Biochemist: What surface does this nanobody cover on its target, a GYD family protein from a Rhodospirillaceae bacterium?

Target sequence: MATFIMLMNLTDEGIKGIKDAAARRAEAEKILGQLGGEIKASYMTMGSFDRVIVVDFPDGNGMAKFAIALGSRGFARSTTLRAFDTDEAAAIIAGAP

Starting nanobody: QVQLQESGGGVVGPGGSLRLACAFSGRLSSNYIVAWFRQTPGEERDFVAAIIWSGGRTSYGDFVEGRFTITRDNAKNTVNLQMNFLKPEDTADYYCAAILPYGLSGDYDYWGQGTQVTVSS

The two are predicted to dock like this:
Amino acid sequence: MATFIMLMNLTDEGIKGIKDAAARRAEAEKILGQLGGEIKASYMTMGSFDRVIVVDFPDGNGMAKFAIALGSRGFARSTTLRAFDTDEAAAIIAGAP
Amino acid sequence: QVQLQESGGGVVGPGGSLRLACAFSGRLSSNYIVAWFRQTPGEERDFVAAIIWSGGRTSYGDFVEGRFTITRDNAKNTVNLQMNFLKPEDTADYYCAAILPYGLSGDYDYWGQGTQVTVSS
Repeated sequence: MATFIMLMNLTDEGIKGIKDAAARRAEAEKILGQLGGEIKASYMTMGSFDRVIVVDFPDGNGMAKFAIALGSRGFARSTTLRAFDTDEAAAIIAGAP
Repeated sequence: QVQLQESGGGVVGPGGSLRLACAFSGRLSSNYIVAWFRQTPGEERDFVAAIIWSGGRTSYGDFVEGRFTITRDNAKNTVNLQMNFLKPEDTADYYCAAILPYGLSGDYDYWGQGTQVTVSS
């Protein structure tokens, strides 16, 4: 499993259509499950983003598909970071040319 | 469990003002967006305004045209809708809601019972 961090903002369209949020949550959960994703943590944030989600996927292709699926609906925009825990990061740093 | 209670509805002449309040009983997590909707008989609910806790971002339905202002009072645990320059077409039942935009399928949105606003000449 690879860890990703999604930094998310609702679009104006997403806010104006917020009455449909329950349906959006159900659809997003279904897509997440189809792609093998697992939400590890979710935070409301103050500042440049509305929400930060920590999510695991089997690989980056699943994460990319999830981001495309959510973005195509137009309700939110996201920026995705690949995240490494302390041990993973140490190995990567040690192996860098 | 959270309950939402609207207040401040009533009858006003064209060009008048009303201030609606949405009071929360219980704890509402900071993940919720609070929004106002309105509904006339035989119509779908229209989005009026929303406030996102983080950064105080607000959004308004196009028909608002700068006449309404949504605000949050964390000390009083309320979200208020100041409505100015009211028109007869603003006559409707007004509902507040607390909605999770990014929650899971098992999460619950909360709706108030509504308060009537009537703008009559």

Structural biologist: It spans a helical stretch, including target Ile15, Ile18, Lys19, Arg25 and Glu29, and neighbouring strands bearing Leu10, Met44, Asp50 and Arg51. Numbering is sequential along each chain, not an antibody scheme. Every structure and effect here is computed by a prediction model, not measured.

Biochemist: The first trial makes Arg57Phe and Ser59Asn in CDR2 and Ser105Ala in CDR3. Arg57 bonds to the backbone of target Leu10 and pairs with target Asp50, Ser59 touches target Ile15, and Ser105 hydrogen-bonds to target Glu29. Favourable or unfavourable for binding?

Structural biologist: Strongly unfavourable, by prediction. The model cannot place this variant reliably. Phenylalanine and alanine lack the polar side chains they replace, a plausible cost. The starting design remains the baseline.

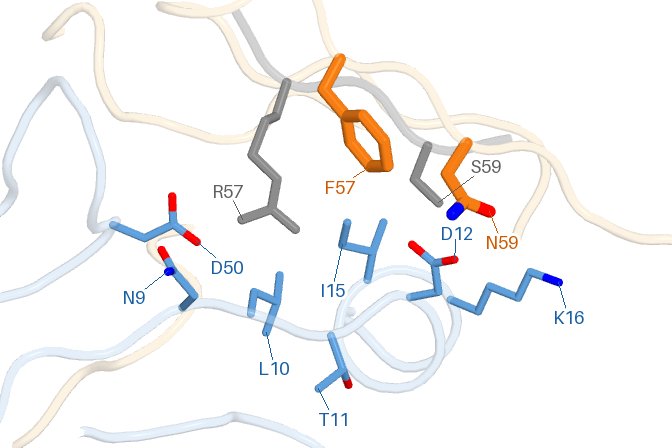
Arg57Phe and Ser59Asn near target Leu10, Ile15 and Asp50, with old side chains gray, new ones orange and target residues blue. Throughout, dashed lines are the polar contacts of just the one model drawn; the text follows the consensus of the predictions, so the two can differ.

Biochemist: Next come Ser54Trp in CDR2 and Tyr102Phe in CDR3. Ser54 bonds to the backbone of target Thr45; Tyr102 lies against target Met8, Leu10, Arg51 and Ala76 and bonds to that leucine's backbone. True or false: the nanobody no longer binds as well as the baseline.

Structural biologist: False; it is predicted to bind far better. Trp54 covers target Met44 and Met46, and Phe102 keeps the tyrosine's packing. Extra nonpolar burial may outweigh the lost hydrogen bonds, though the edits' shares can't be separated. Both enter the baseline.

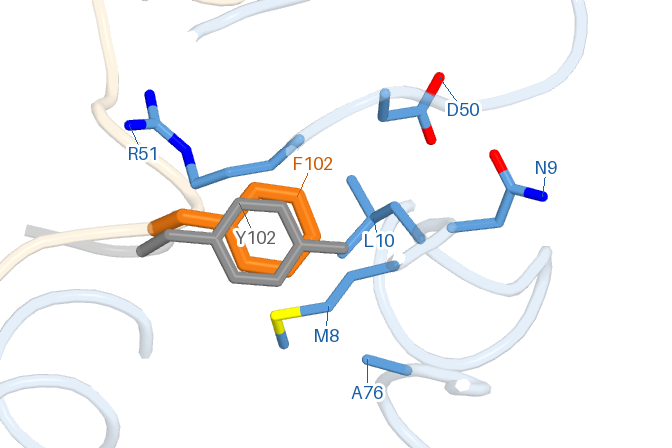
Tyr102Phe among target Met8, Leu10, Arg51 and Ala76.

Biochemist: Ser105 bonds to target Glu29, and Asp107, also in CDR3, touches target Arg25 and makes a backbone hydrogen bond with it. With Ser105Arg and Asp107Ala, would the complex be more or less stable?

Structural biologist: Less stable, the model says. Arg105 finds no lasting partner despite the nearby glutamate, and Ala107 only rests against target Arg25. Losing those hydrogen bonds probably hurts, and the baseline stays.

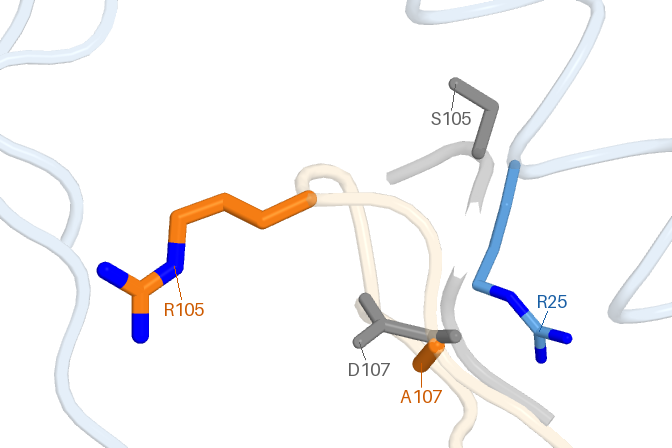
Ser105Arg and Asp107Ala near target Arg25, with the old binder laid onto the new pose.

Biochemist: How about Arg57Ser with Asp109Glu in CDR3? Arg57 now contacts target Ile15 and the Leu10 backbone, and Asp109 forms a salt bridge with target Arg25. Favourable or not?

Structural biologist: Predicted to be very unfavourable, with no trustworthy docking. Serine may be too short, and glutamate may keep the charge but misplace it. Neither is kept.

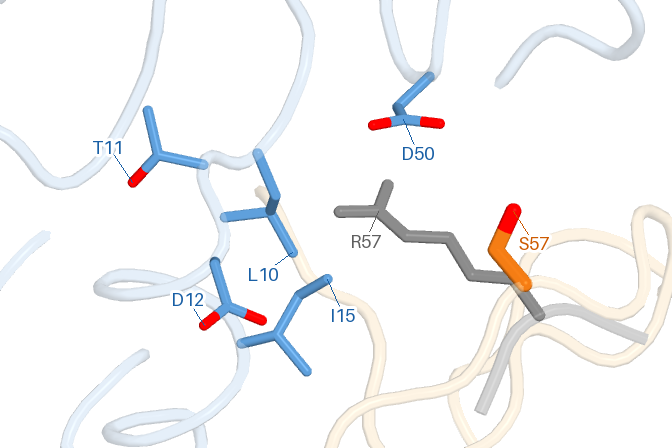
Arg57Ser near target Leu10, Ile15 and Asp50.

Biochemist: Take Ile33Leu and Ala35Val in CDR1, plus Asp109Glu. Ile33 grazes target Leu10, Ala35 grazes target Ile18, and Asp109 pairs with target Arg25. True or false: binding weakens.

Structural biologist: True, predicted binding is much weaker, so the baseline holds. Leu33 reaches target Ile15 and Ile18, and Val35 meets that same Ile18, but Glu109 loses the salt bridge. Backbone bonds to target Lys19 and Arg25 also go, suggesting the edits shift the fit.

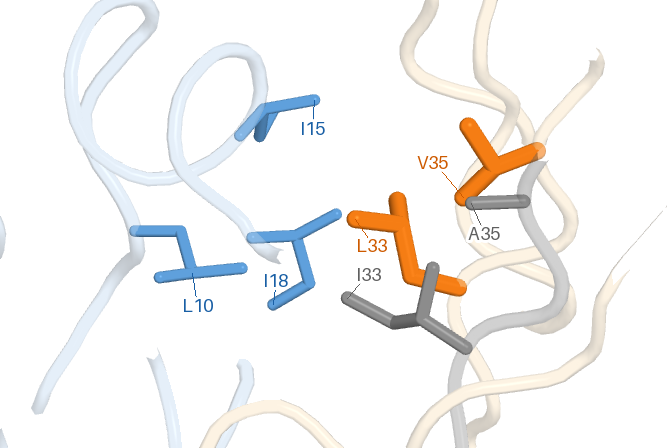
Ile33Leu and Ala35Val beside target Leu10, Ile15 and Ile18.

Biochemist: Suppose we make Ser59Asp, Ser105Arg and Asp109Ser, whose present residues touch target Ile15, Glu29 and Arg25 respectively. More or less stable?

Structural biologist: Far less stable in the prediction, and we drop them. No dependable pose emerges. Putting a charge beside an isoleucine while removing the partner of target Arg25 could both be costly.

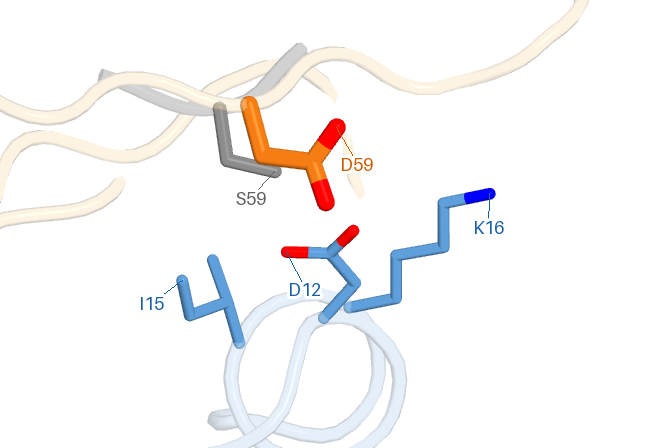
Ser59Asp near target Asp12, Ile15 and Lys16.

Biochemist: In CDR3, Gly103 just brushes target Arg25, which Asp109 pairs with. Are Gly103Asn and Asp109Asn together favourable?

Structural biologist: No, they are computed to be highly unfavourable and aren't retained. The binding mode is uncertain. Asn109 has aspartate's shape without its charge, which may matter, but replacing glycine could also strain the loop.

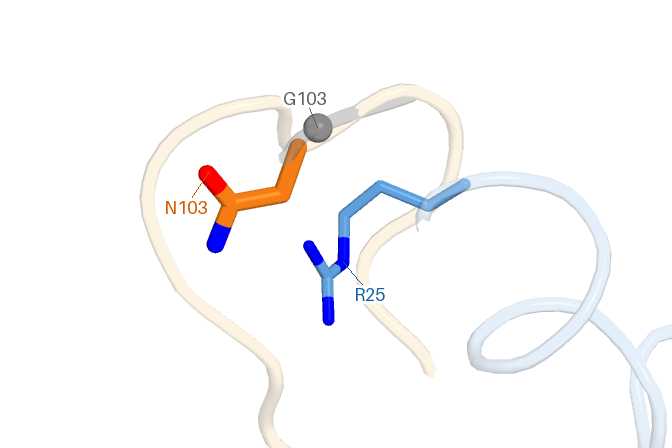
Gly103Asn beside target Arg25.

Biochemist: Now Ile99Glu, Gly103Asp and Asp107Asn, all in CDR3. Ile99 sits against target Ile18, and the other two lie by target Arg25. True or false: this binds less well than the baseline.

Structural biologist: True, by a wide predicted margin, so nothing changes. The model settles on no clear arrangement. My guess is that a carboxylate suits target Ile18 poorly.

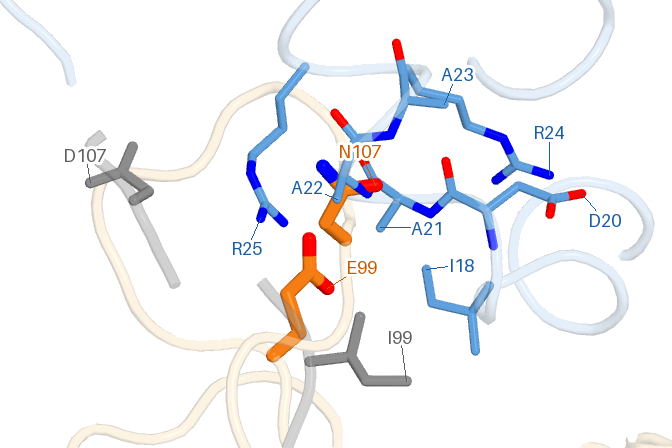
Ile99Glu and Asp107Asn near target Ile18 and Arg25, with the variant laid onto the earlier design's pose.

Biochemist: What of Ser59Arg, Ile99Leu and Phe102Tyr? Ser59 touches target Ile15, Ile99 touches target Ile18, and Phe102 nestles among target Met8, Leu10, Arg51 and Ala76. Does stability rise or fall?

Structural biologist: Predicted stability falls sharply, and the baseline stands. Without a credible pose, contacts can't explain it. Tyrosine was accommodated at the start, so the bulky Arg59 or reshaped Leu99 may contribute.

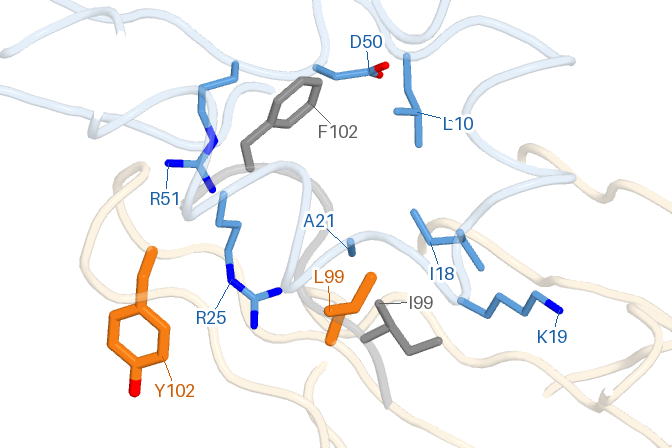
Phe102Tyr and Ile99Leu near target Leu10, Ile18 and Arg51, with the variant laid onto the earlier design's pose.

Biochemist: Trp54 covers target Met44 and Met46, Pro101 in CDR3 touches target Leu10, and Asp107 meets target Arg25. Would Trp54Asn, Pro101Ser and Asp107Lys be favourable or unfavourable?

Structural biologist: Markedly unfavourable, as modelled, and the nanobody's position is unresolved. The edits remove nonpolar surface, probably loosen the loop and put a positive charge near an arginine. None is adopted.

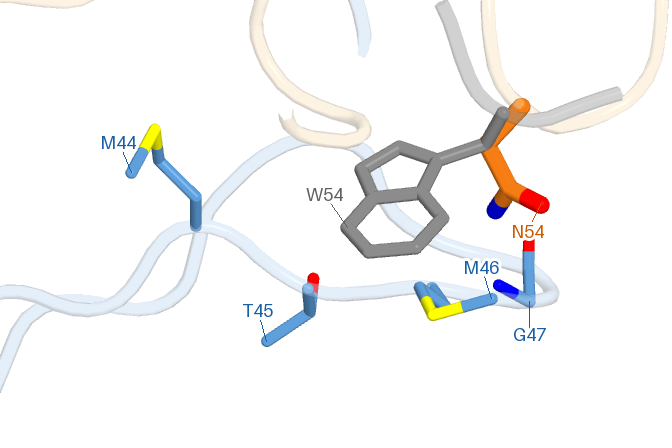
Trp54Asn near target Met44, Thr45 and Met46.

Biochemist: Consider Arg57Ala, Leu100Lys in CDR3, and Ser105Val. Arg57 contacts target Leu10 and Ile15, Leu100 lies along target Arg25 with a backbone bond, and Ser105 bonds to target Glu29. True or false: affinity drops.

Structural biologist: True; expected affinity drops steeply, with no convincing complex. Lysine might repel target Arg25, while alanine and valine offer no side-chain hydrogen bonds. We keep the baseline.

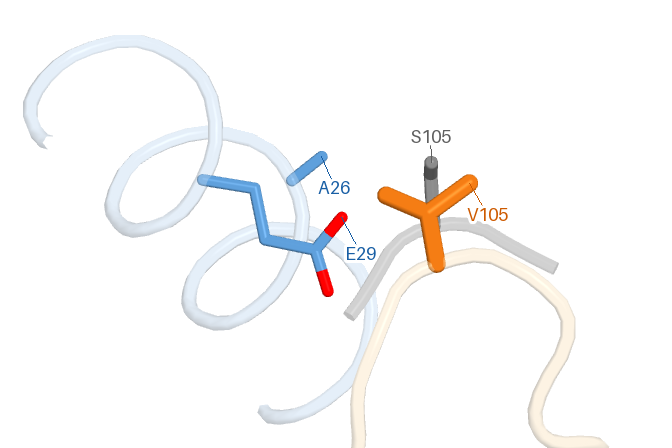
Ser105Val beside target Ala26 and Glu29.

Biochemist: Asn31 in CDR1 touches target Met44 and bonds to target Arg51, while Gly55 in CDR2 has no regular partner. With Asn31Asp and Gly55Asp, is the complex more or less stable?

Structural biologist: More stable, by prediction, and both join the baseline. Asp31 forms a salt bridge with target Arg51. Trp54 trades target Met46 for Leu10 and Asp50, while binder Arg57 and Asp107 lose backbone bonds. The salt bridge is a plausible benefit; Asp55 lands near the like-charged target Asp50, so it may just be tolerated.

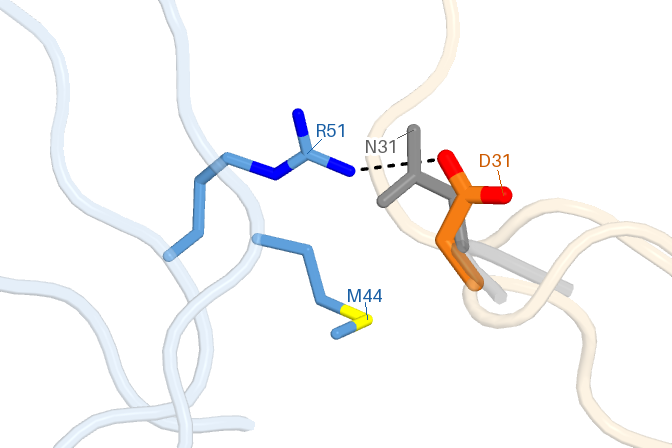
Asn31Asp beside target Met44 and Arg51.

Biochemist: Leu100 has a backbone bond to target Arg25, and Gly103 only skims that arginine. Are Leu100Trp and Gly103Glu favourable or unfavourable?

Structural biologist: Unfavourable in the model, so they are set aside. Trp100 keeps the bond and leans on target Arg25 and Arg51; Glu103 reaches target Arg24 and the Gly74 backbone. These added contacts don't explain the decline.

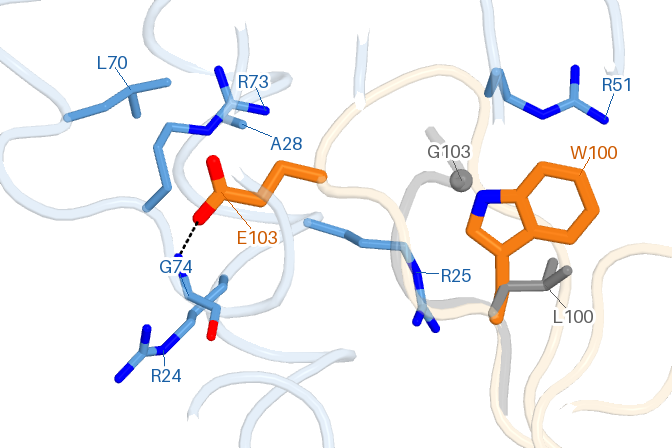
Gly103Glu and Leu100Trp near target Arg24, Arg25, Arg51 and Gly74, with the old binder laid onto the new pose.

Biochemist: Then Ile52Leu in CDR2, with Leu104Phe and Tyr108Asn in CDR3. Ile52 touches target Ile15, Leu104 touches target Glu29, and Tyr108 has no persistent contact. True or false: binding falls below the baseline.

Structural biologist: False; it is predicted to bind better, and all three carry forward. Leu52 still meets target Ile15, and Asn108 remains free. Phe104 reaches target Ile39 and makes a backbone bond with target Arg25. Asp107 regains its own such bond, and Ser105 touches target Ala26. CDR3 seems better seated, though no edit is isolated.

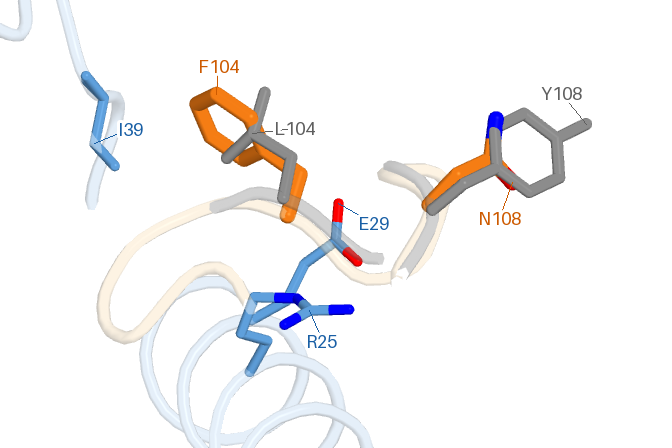
Leu104Phe and Tyr108Asn, with target Arg25, Glu29 and Ile39.

Biochemist: Trp54 now spans target Leu10, Met44, Met46 and Asp50, bonding to the aspartate. Gly103 skims target Arg25, and Phe104 holds target Arg25 and Ile39. Would Trp54Met, Gly103Asn and Phe104Asp stabilise or destabilise the complex?

Structural biologist: They are predicted to destabilise it, so the baseline remains. Met54 keeps only the methionine contacts, Asn103 still hardly touches, and Asp104 disengages. Ser105 and Asp107 lose backbone bonds too. Both aromatic rings may have been useful anchors.

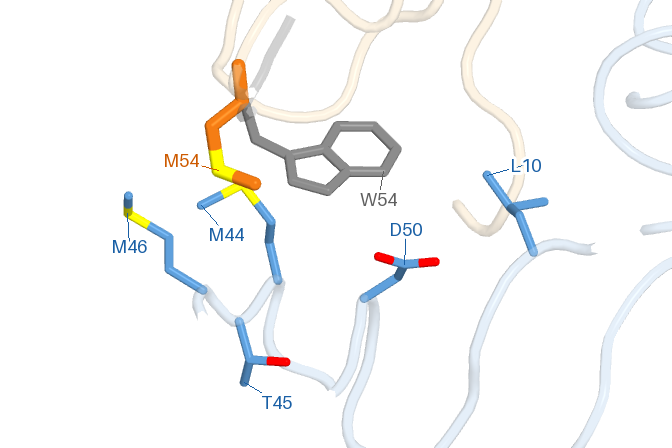
Trp54Met near target Leu10, Met44, Met46 and Asp50.

Biochemist: Leu100 and Asp109 both engage target Arg25, the latter by a salt bridge. Is Leu100Trp with Asp109Trp favourable?

Structural biologist: Heavily unfavourable, according to the model, and not kept. Trp100 loses steady contact, and Trp109 lies against target Ile18 and Lys19 instead. Even Asp31's salt bridge disappears, suggesting that the bulky rings displace the nanobody.

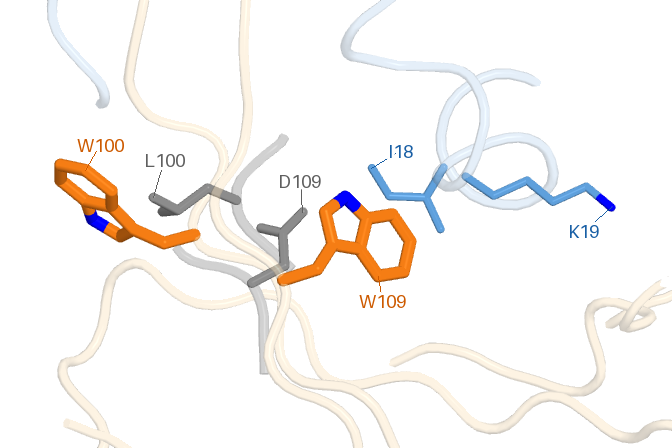
Asp109Trp and Leu100Trp near target Ile18 and Lys19, with the old binder laid onto the new pose.

Biochemist: Ser30 in CDR1 touches target Met44, and Phe102 sits among target Met8, Leu10, Arg51 and Ala76. True or false: with Ser30Gln and Phe102Leu, binding suffers.

Structural biologist: True, predicted binding is weaker, and the baseline continues. Gln30 still touches target Met44. Leu102 gains a backbone bond with target Arg51 but misses target Ala76, and Trp54 loses its hydrogen bond. Leucine probably fills that space less completely.

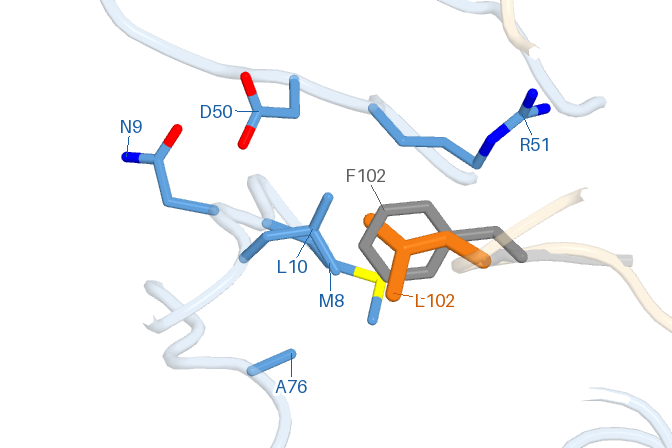
Phe102Leu among target Met8, Leu10, Arg51 and Ala76.

Biochemist: And Phe102Ile, Phe104Trp and Asp109Glu? Phe102 occupies that same site, Phe104 contacts target Arg25 and Ile39, and Asp109 pairs with the arginine. More or less stable?

Structural biologist: Much less stable, as computed, so they are discarded. Ile102 also misses target Ala76. Trp104 reaches target Ala28, Ile39 and Phe66, but Glu109 makes no salt bridge and Ser105 stops bonding to target Glu29. The extra packing apparently can't repay those losses.

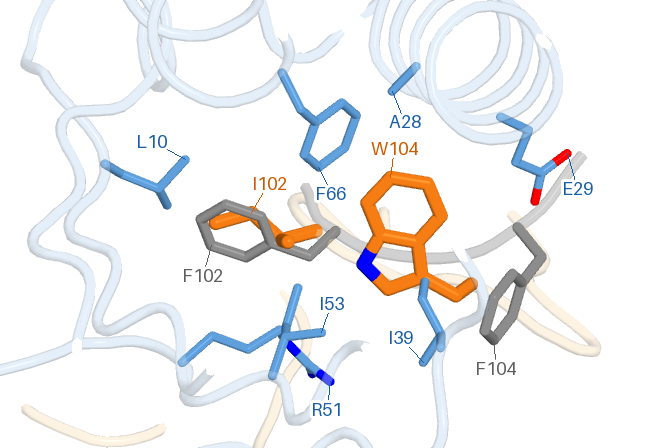
Phe102Ile and Phe104Trp near target Leu10, Ala28, Ile39, Arg51 and Phe66.

Biochemist: Try Trp54Asn, Leu100Met and Ser105Arg. Trp54 covers target Leu10, Met44, Met46 and Asp50, Leu100 lies along target Arg25, and Ser105 meets target Ala26 and Glu29. Favourable or unfavourable?

Structural biologist: Very unfavourable by prediction, leaving the baseline unchanged. Asn54 touches only target Met44, while Met100 preserves leucine's contacts. Arg105 keeps a backbone bond with target Glu29 but forms no salt bridge, and Phe104 and Asp107 lose their bonds to target Arg25. The smaller footprint and disturbed loop are likely causes.

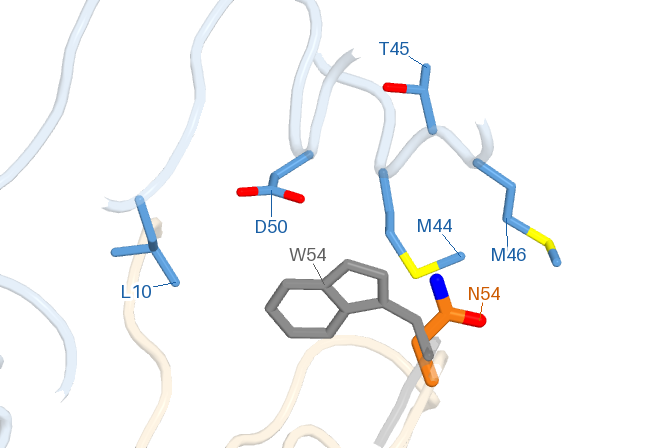
Trp54Asn near target Leu10, Met44, Met46 and Asp50.

Biochemist: Which design is best overall?

Structural biologist: The one carrying Asn31Asp, Ile52Leu, Ser54Trp, Gly55Asp, Tyr102Phe, Leu104Phe and Tyr108Asn. Its modelled interface is confident, and it is predicted to bind far better than the start.

Final nanobody: QVQLQESGGGVVGPGGSLRLACAFSGRLSSDYIVAWFRQTPGEERDFVAAILWWDGRTSYGDFVEGRFTITRDNAKNTVNLQMNFLKPEDTADYYCAAILPFGFSGDNDYWGQGTQVTVSS

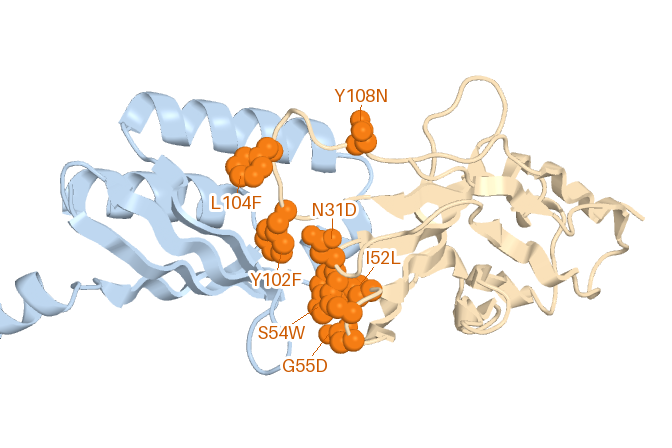
The whole final complex, with the target pale blue, the binder pale orange and side chains that differ from the start as orange spheres.

Biochemist: So what does this target want from a binder?

Structural biologist: The predictions favour aromatic side chains on its nonpolar patches: Trp54 over target Leu10 and the methionines Met44 and Met46, Phe102 reaching target Ala76, and Phe104 against target Ile39. Aliphatic Leu52 and Ile99 cover target Ile15 and Ile18.

Around these, they favour short polar partners: Asp109 for target Arg25, Asp31 for target Arg51 and Ser105 for target Glu29. Arg57 pairs with target Asp50, and binder positions 100, 104 and 107 hold target Arg25 through backbone bonds.

Edits always came in groups, so each preference is an inference. Still, the predictions argue against replacing Asp109, even with glutamate, changing Arg57 or Ser105, shrinking the aromatic anchors, or adding bulk at Leu100 and Gly103.